Supplementary Note: Sequential changes to a minibinder against a YciI family protein from Hyphomicrobiales

The target was a YciI family protein from Hyphomicrobiales, and the binder was an 82-residue minibinder.

Target sequence: MLFAVLLQDDPERLHLREGHRDEHLAYVAAQGGRIIAVGALRPQPEDEPQGALWLVHADTKEAAQALVEGDPFFKLGLRRSVYIFHWRKGVWSEPFARCMSTIDGETNT

Starting binder sequence: SELDDVYYVELTLKDKNGKVLRIVVDEFYILNKDFDFDDFDFDDDDGSAAGAIADIIAAAVLAISKEFADDLESYEIKIYKR

In silico complex, binder last:
């Protein structure tokens, strides 16, 4: 099953990101391909990272939770909140399809 | 390869009251490049890696946006390569 994992950081503990980044990245890379994709969450474009988004392939929600709990960032108490959702291709209304068709922002590169 | 690309993604959600939520996913990349995306129904597209990445991000963010699920009026996703 696929899961979307939203990780929100404690704003008072963000210094843990710099001190433990290599340990975190090594952990994420060592999960046998179960963590499929990763990205850093920002509240606003100009903010420093304050969370993460993962795409996870796991047998159960409990298995996805265990991947989160094994992370040095979780063990050190960086993560304030953990949200795990089953990934489903949603049939969103036409606004989703129209918004996707207007993405041509590659012109900035 | 598109699977080696790093993305910056901006999602804007608007509810029926005009309230706006912005979510930024930066440094987004595929970590498991051997993952078989064709076994999962990513819009039945031509197997484009960029299309699959856009669908993964959109579906993940929309699934997380439960507080807007019943009141969502519109949303916009902007995806940029780094």
């Amino acid at each position: 099953m696929l899961f979307a994992v939203l990780l929100q950081d404690d704003p008072e503990r963000l210094h843990l990101r710099e001190g433990h980044r290599d340990e975190h990245l090594a952990y994420v890379a060592a999960q046998g391909g179960r963590i499929i994709a990763v990205g850093a969450l920002r509240p606003q474009p100009e903010d420093e990272p304050q969370g993460a988004l993962w795409l996870v392939h796991a047998d159960t929600k409990e298995a996805a939770q265990a991947l989160v709990e094994g992370d040095p960032f979780f063990k050190l108490g960086l993560r304030r909140s953990v949200y795990i959702f089953h990934w489903r291709k949603g049939v969103w209304s036409e606004p989703f399809a129209r918004c996707m068709s207007t993405i041509d922002g590659e012109t900035n590169t | 390869s598109e699977l080696d690309d790093v993305y910056y993604v901006e999602l804007t959600l608007k509810d029926k009251n005009g309230k706006v939520l912005r979510i930024v996913v930066d440094e987004f990349y595929i970590l498991n490049k051997d993952f078989d995306f064709d076994d999962f129904d990513f819009d039945d597209d031509d197997g484009s890696a960029a299309g699959a990445i856009a669908d993964i991000i959109a579906a993940a963010v929309l699934a997380i946006s439960k507080e807007f699920a019943d009141d969502l009026e519109s949303y916009e996703i902007k995806i940029y390569k780094r």

All structures described here, and the direction of every change in binding, were computed; none was confirmed by measurement.

1. The first candidate carried four changes to the starting design: E10→I, R22→S, L72→I and E73→M. E10, on the binder's first strand, made only slight contact with target P45, and R22, on the second strand, only brushed target P43 and Q44. L72 and E73, near the fourth strand, had no steady contact with the target. The E10→I, R22→S, L72→I, E73→M variant was predicted to lose a great deal of affinity for the target. The binder could not be placed reliably, so no new contacts can be described. The old contacts were too slight to explain so large a loss, and the four changes cannot be separated. The starting design remained the current lead.

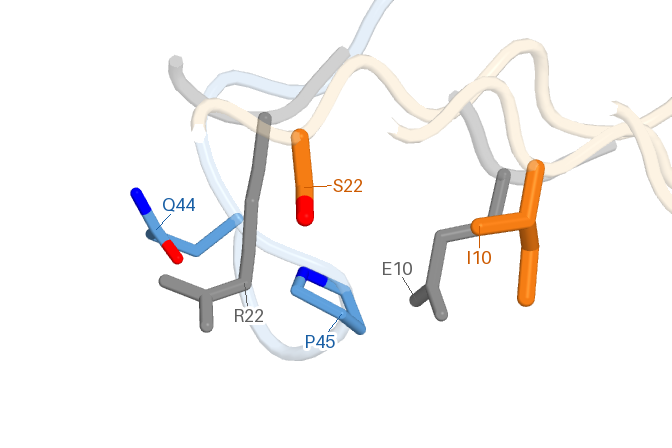
Close-up of R22→S and E10→I laid onto the earlier design's pose, with the old side chains gray, the new ones orange and target residues Q44 and P45 blue. Only one of the repeated predictions is pictured each time, with dashes for its possible hydrogen bonds; the text counts only contacts that most of the models share.

2. The next candidate combined V25→A and D41→Y. V25, on the second strand, lay against target G39, L41 and L53, a largely nonpolar patch. D41, in the loop before the helix, made slight contact with target W87 and K89. Introducing V25→A and D41→Y into the binder was predicted to lower its affinity for the target sharply. Again no dependable pose emerged. Alanine's smaller side chain probably filled less of the space beside L41 and L53, though the share owed to D41→Y is unknown. The current lead was unchanged.

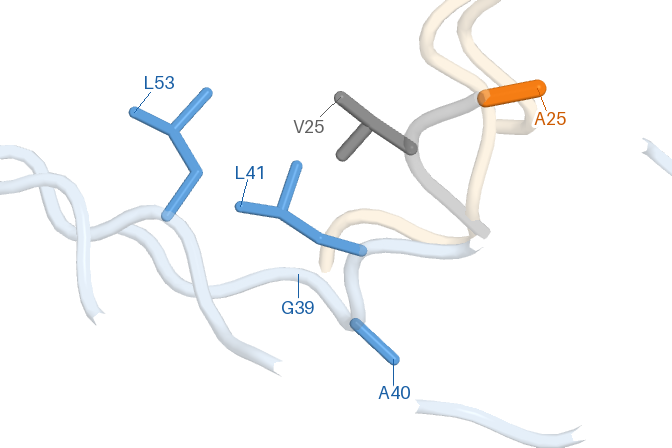
Close-up of V25→A laid onto the earlier design's pose, with target residues G39, A40, L41 and L53.

3. Four changes were made together: L3→F, F28→L, F35→Y and F40→Y. L3, near the binder's start, had no steady target contact. F28, on the third strand, lay along target A37, V38 and G39. In the loop that follows, F35 sat against target L2, I36 and H57, and F40 against L2 and H57. Probably, the four changes left the binder binding the target more tightly, by a plain margin in the prediction. F3 now rested on target L25 and A29, and Y35 kept its neighbors while adding a hydrogen bond to H57. Y40 moved to W87 and K89, whereas L28 touched its old partners only lightly. The whole pose shifted, and E27 gained a salt bridge with target R21. The larger aromatic ring at position 3 may have helped by covering nonpolar surface, but no single change can be credited. This candidate became the current lead.

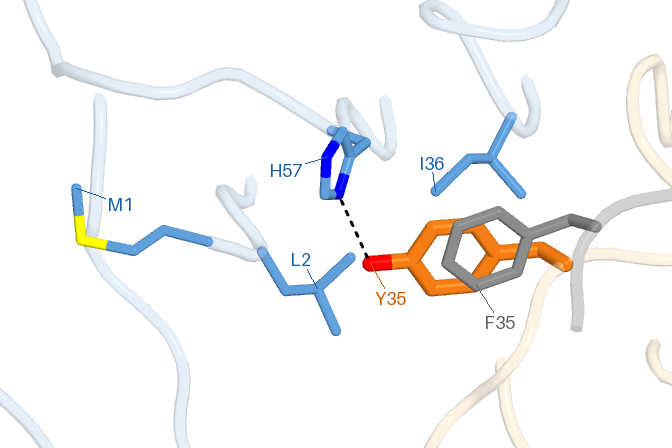
Close-up of F35→Y, with target residues M1, L2, I36 and H57.

4. Two neighbors on the second strand were changed: R22→V and V24→W. R22 lay against target P45. V24 contacted target R42 and P45, and its backbone hydrogen-bonded to that of R42. Grafting R22→V and V24→W onto the current lead was predicted to loosen its grip on the target greatly. W24 kept all of V24's listed contacts, but V22 only grazed P43. The pose shifted, and F3 lost A29 while I53 lost A37. The bulk of tryptophan may have forced that shift, although R22→V could have contributed. The lead from candidate 3 was kept.

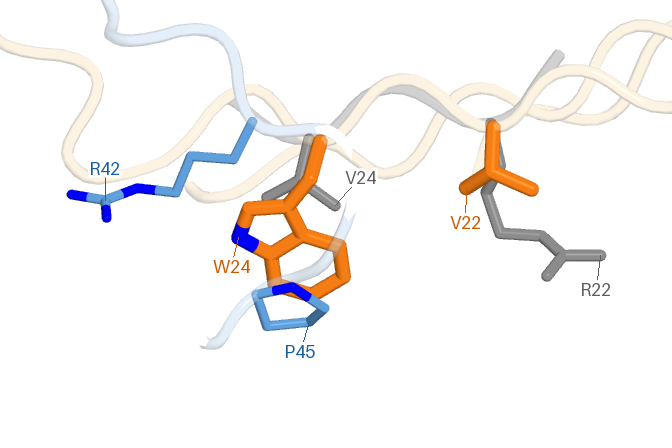
Close-up of V24→W and R22→V, with the old binder laid onto the new pose and target residues R42 and P45 shown.

5. This candidate paired D38→G, in the loop before the helix, with A58→L, on the helix. Neither original residue had a steady contact with the target in the current lead. After D38→G and A58→L, the binder was predicted to show parity in affinity with the current lead. G38 still made no steady contact, while L58 reached target F96. That added nonpolar contact brought no predicted gain; a cost from D38→G could have masked one, but the contacts do not settle this. The lead from candidate 3 was retained.

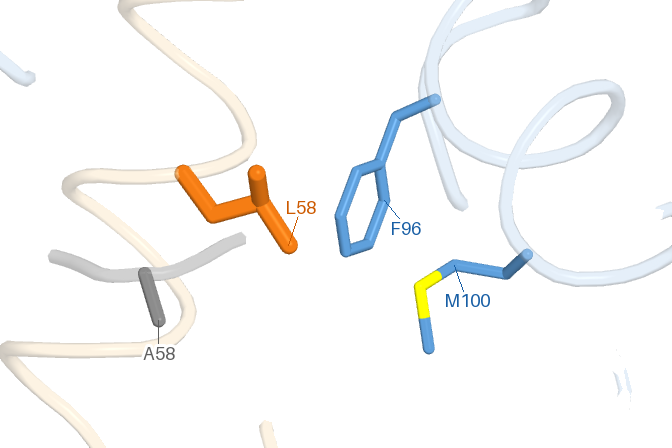
Close-up of A58→L, with target residues F96 and M100.

6. The changes were I23→P, on the second strand, and I56→L, on the helix. I23 lay against target L41, and I56 against target L55 and W87. The I23→P, I56→L variant was predicted to lose a great deal of affinity for the target. No trustworthy pose was obtained. Proline fits poorly within a strand because its backbone nitrogen carries no hydrogen, so I23→P was the likelier cause, but I56→L was not tested apart from it. The current lead stood.

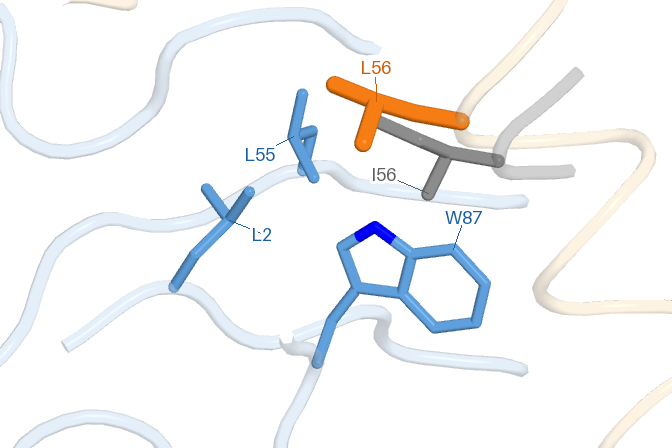
Close-up of I56→L laid onto the earlier design's pose, with target residues L2, L55 and W87.

7. E2→G, near the start of the binder, was combined with I53→M, on the helix. E2 made slight contact with target A29, while I53 rested against target A37 and L55. Introducing E2→G and I53→M into the binder was predicted to lower its affinity for the target by a large amount. G2 had no steady contact, yet M53 kept A37 and L55 and added I36. The pose shifted. The listed contacts do not explain the loss, since position 53 gained a partner. The current lead was not replaced.

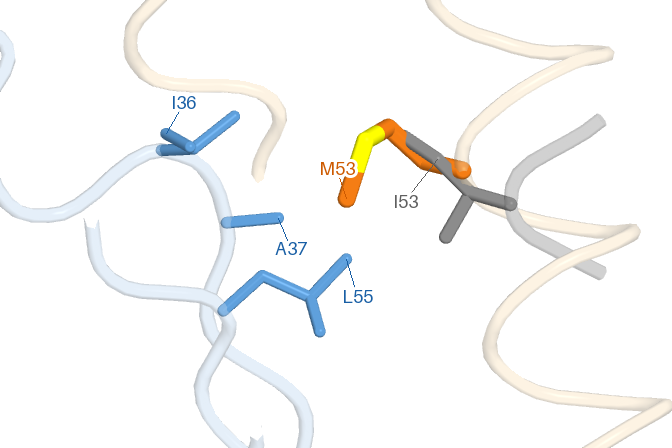
Close-up of I53→M, with the old binder laid onto the new pose and target residues I36, A37 and L55 shown.

8. D26→Y, on the second strand, was joined by Y40→W, in the loop before the helix. D26 formed a salt bridge with target R42 and a backbone hydrogen bond with A40. Y40 lay against target W87 and K89. Probably, D26→Y and Y40→W left the binder binding the target far less tightly, according to the prediction. The variant had no reliable pose. Tyrosine carries no negative charge with which to answer R42, a likely reason for at least part of the loss. The lead from candidate 3 went forward again.

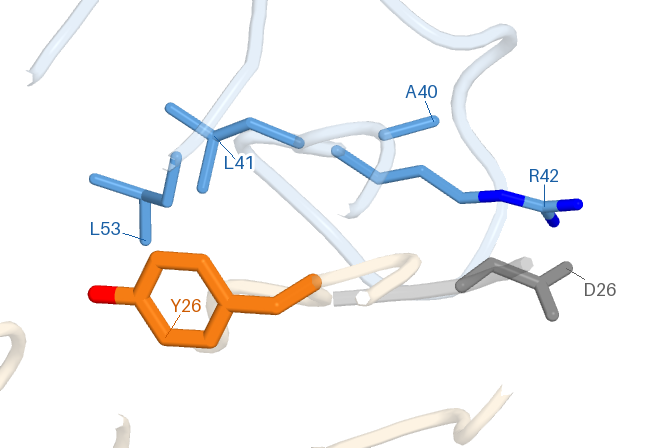
Close-up of D26→Y laid onto the earlier design's pose, with target residues A40, L41, R42 and L53.

9. Two helix alanines were changed: A60→E and A63→V. A60 made slight contact with target A4, and A63 had no steady contact. Grafting A60→E and A63→V onto the current lead was predicted to loosen its grip on the target, a plain loss. Both new side chains found partners: E60 lay against A4 and L53, and V63 against F85 and W92. More contact therefore did not mean tighter predicted binding. Placing a charged glutamate beside nonpolar A4 and L53 was probably unfavorable, though A63→V may also have cost something. The current lead was unaltered.

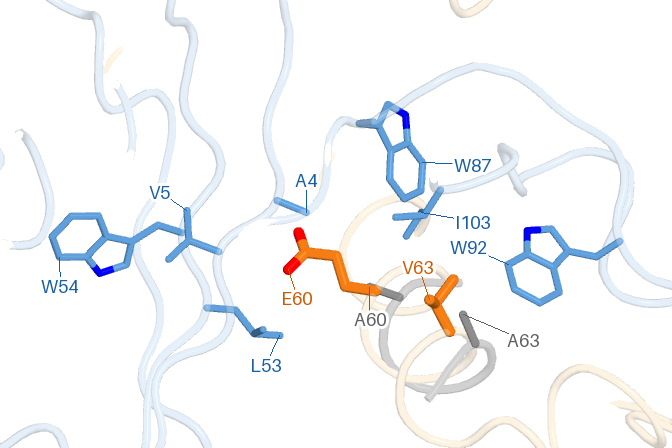
Close-up of A60→E and A63→V, with target residues A4, V5, L53, W54, W87, W92 and I103.

10. The adjacent helix changes I57→L and A58→L were made together. I57 lay against target L53, while A58 had no steady contact. After I57→L and A58→L, the binder was predicted to show a plain gain in affinity over the current lead. L57 kept its contact with L53, and L58 found no steady partner. Elsewhere, F42 gained target L2 and Y40 lost K89. These small differences do not explain the gain. A58→L had shown no benefit alongside D38→G, which hints at a role for L57 without isolating it. This candidate became the current lead.

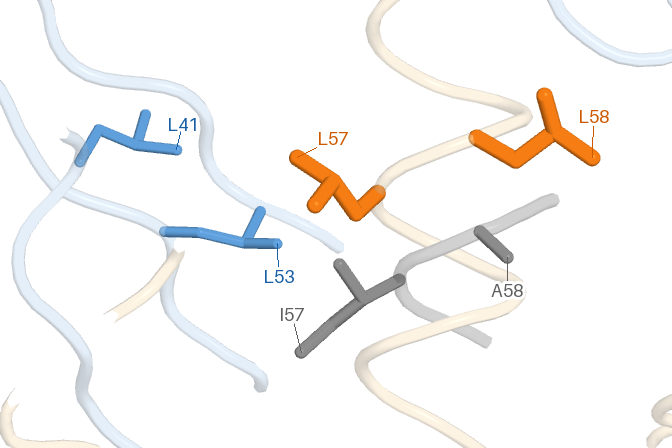
Close-up of I57→L and A58→L, with target residues L41 and L53.

11. Four changes were introduced: R22→V, L28→N, A52→G and A60→F. R22 lay against target P45 and L28 against G39, on neighboring strands of the binder. On the helix, A52 grazed target L55, and A60 had no steady contact. The R22→V, L28→N, A52→G, A60→F variant was predicted to lose a great deal of affinity for the target. No reliable pose was available to show what the new residues touched. The glycine may have loosened the helix, but the four changes cannot be told apart. The lead from candidate 10 remained in place.

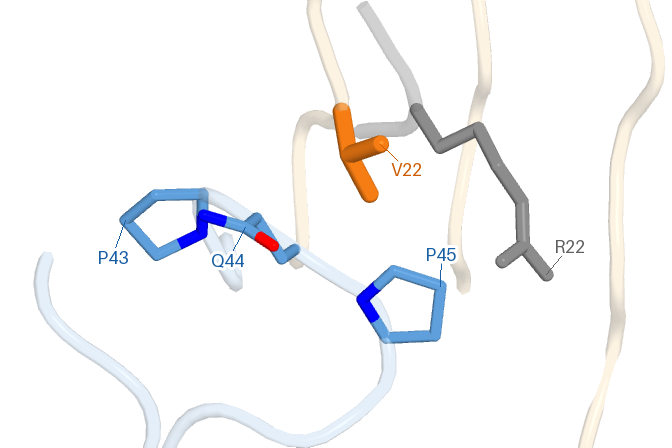
Close-up of R22→V laid onto the earlier design's pose, with target residues P43, Q44 and P45.

12. L57→K and A63→I were both on the helix. L57 rested against target L53, and A63 had no steady contact. Introducing L57→K and A63→I into the binder was predicted to lower its affinity for the target severely. The binder could not be placed with confidence. A charged lysine was probably a poor replacement for leucine beside nonpolar L53, with the effect of A63→I unresolved. The lead from candidate 10 was kept.

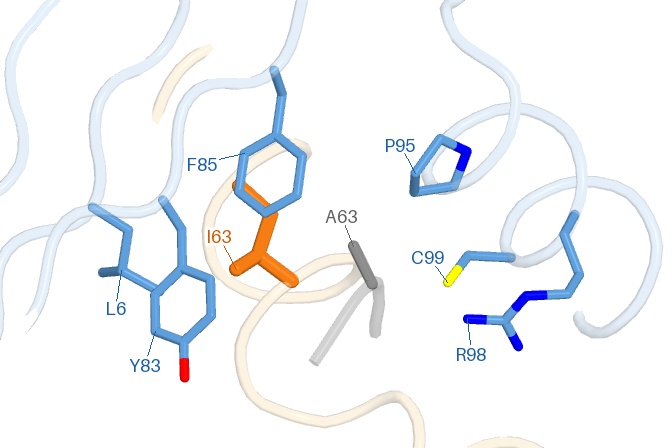
Close-up of A63→I laid onto the earlier design's pose, with target residues L6, Y83, F85, P95, R98 and C99.

13. The helix changes were I53→K and L62→I. I53 contacted target A37, L53 and L55, and L62 lay against C99. Probably, I53→K and L62→I left the binder binding the target much less tightly, again as a prediction. No dependable pose was found. Lysine's charge likely suited the nonpolar surroundings of position 53 badly; L62→I was the milder substitution, but it was not tested alone. The current lead was unchanged.

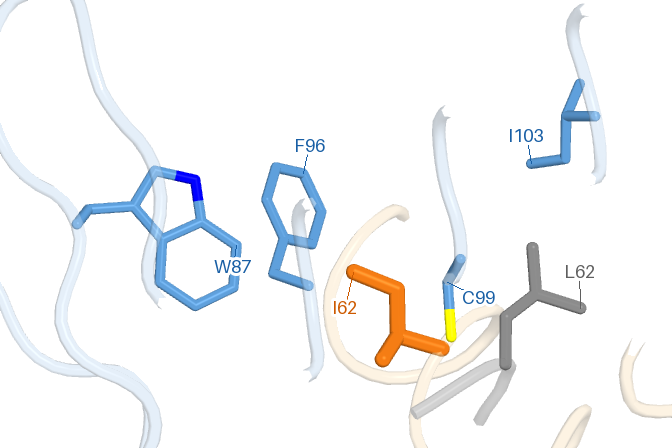
Close-up of L62→I laid onto the earlier design's pose, with target residues W87, F96, C99 and I103.

14. V25→L, on the second strand, was paired with A60→V, on the helix. V25 lay against target G39 and L53, while A60 had no steady contact. Grafting V25→L and A60→V onto the current lead was predicted to improve its grip on the target, a plain gain. L25 kept both partners and added L41, and V60 reached L6 and F85. Some contacts were lost elsewhere, including those of F37 and F42 with L2. The likely reason is that both larger nonpolar side chains covered more nonpolar target surface, though their shares are unknown. This candidate became the current lead.

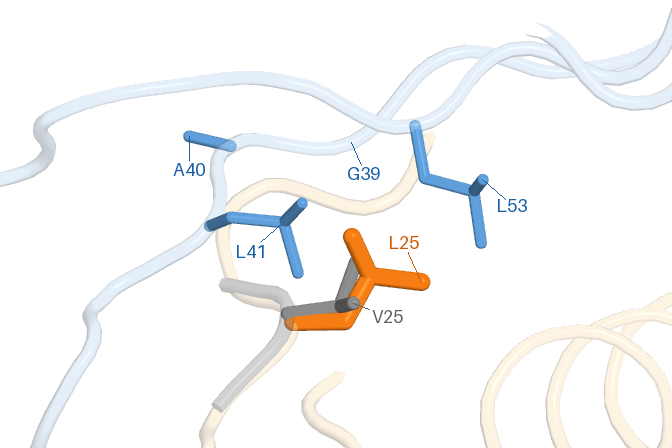
Close-up of V25→L, with target residues G39, A40, L41 and L53.

15. Four changes were combined: L25→A, D41→S, I56→V and A63→Y. L25 lay against target G39, L41 and L53, and I56 against L55 and W87. D41 grazed W92, and A63 made slight contact with F85, M100 and I103. After L25→A, D41→S, I56→V and A63→Y, the binder was predicted to show a large loss in affinity relative to the current lead. A25 barely reached A40 and L41, V56 kept both partners, S41 brushed K89, and Y63 settled on F85. The pose shifted, costing I23, F42 and V60 contacts with L41, W87 and L6. The shortened side chain at position 25 probably contributed, but the other changes cannot be excluded. The lead from candidate 14 was retained.

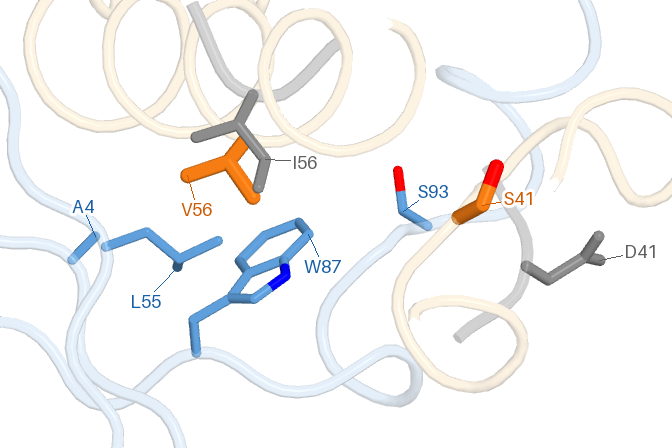
Close-up of I56→V and D41→S, with target residues A4, L55, W87 and S93.

16. A59→G and I64→V were both on the helix. A59 contacted target W87 and W92, and I64 lay against L6. The A59→G, I64→V variant was predicted to keep the affinity of the current lead. G59 only grazed W87, and V64 exchanged L6 for F85. Y35 lost its hydrogen bond to H57, while D26 regained side-chain contact with R42. These modest losses and gains may have offset one another. The current lead was not replaced.

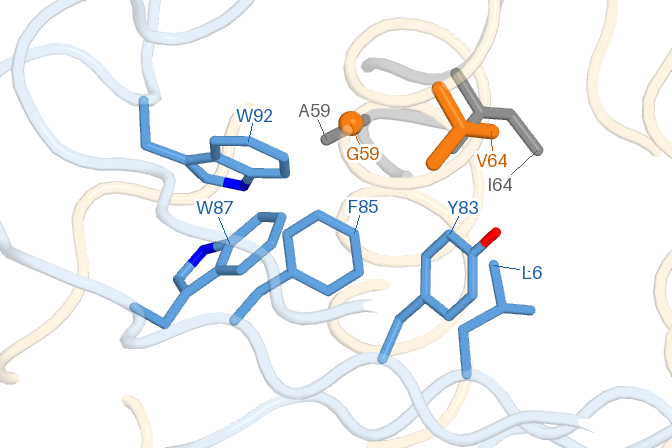
Close-up of A59→G and I64→V, with target residues L6, Y83, F85, W87 and W92.

The best design overall was therefore candidate 14, with a large predicted gain in affinity over the starting design.

Final binder sequence: SEFDDVYYVELTLKDKNGKVLRIVLDELYILNKDYDFDDYDFDDDDGSAAGAIADILLAVVLAISKEFADDLESYEIKIYKR

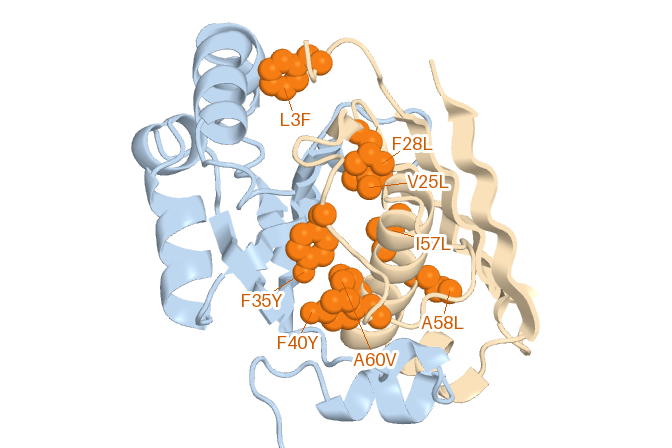
The whole final complex, with the target pale blue, the binder pale orange and the side chains that differ from the start shown as orange spheres.

Taken together, the predictions favored a binder that paired its second and third strands with the target's edge from I36 to R42 and laid its helix over a nonpolar surface. At position 25, which faced target G39, L41 and L53, they favored leucine over valine and alanine, although every test there included other changes. Position 26 favored aspartate, whose charge matched R42. Position 24 was best left as valine, and R22 was best kept, since every candidate that altered it fared much worse; neither position was tested alone.

In the loop before the helix, the predictions favored tyrosine at position 35, near L2, I36 and H57, and at position 40, near W87 and K89. On the helix, they favored isoleucine at 53 and 56 and leucine at 57, facing A37, L53, L55 and W87. Valine suited position 60, near L6 and F85, where glutamate appeared in a weaker candidate. Alanine was the safest choice at 63, since valine, isoleucine and tyrosine all appeared in losing combinations. Positions 59 and 64 together tolerated modest trimming.

The predictions advised against charged side chains facing the nonpolar patch, proline within the second strand, and judging a change by added contacts alone. Most of these lessons rest on combined changes and would need single substitutions to confirm.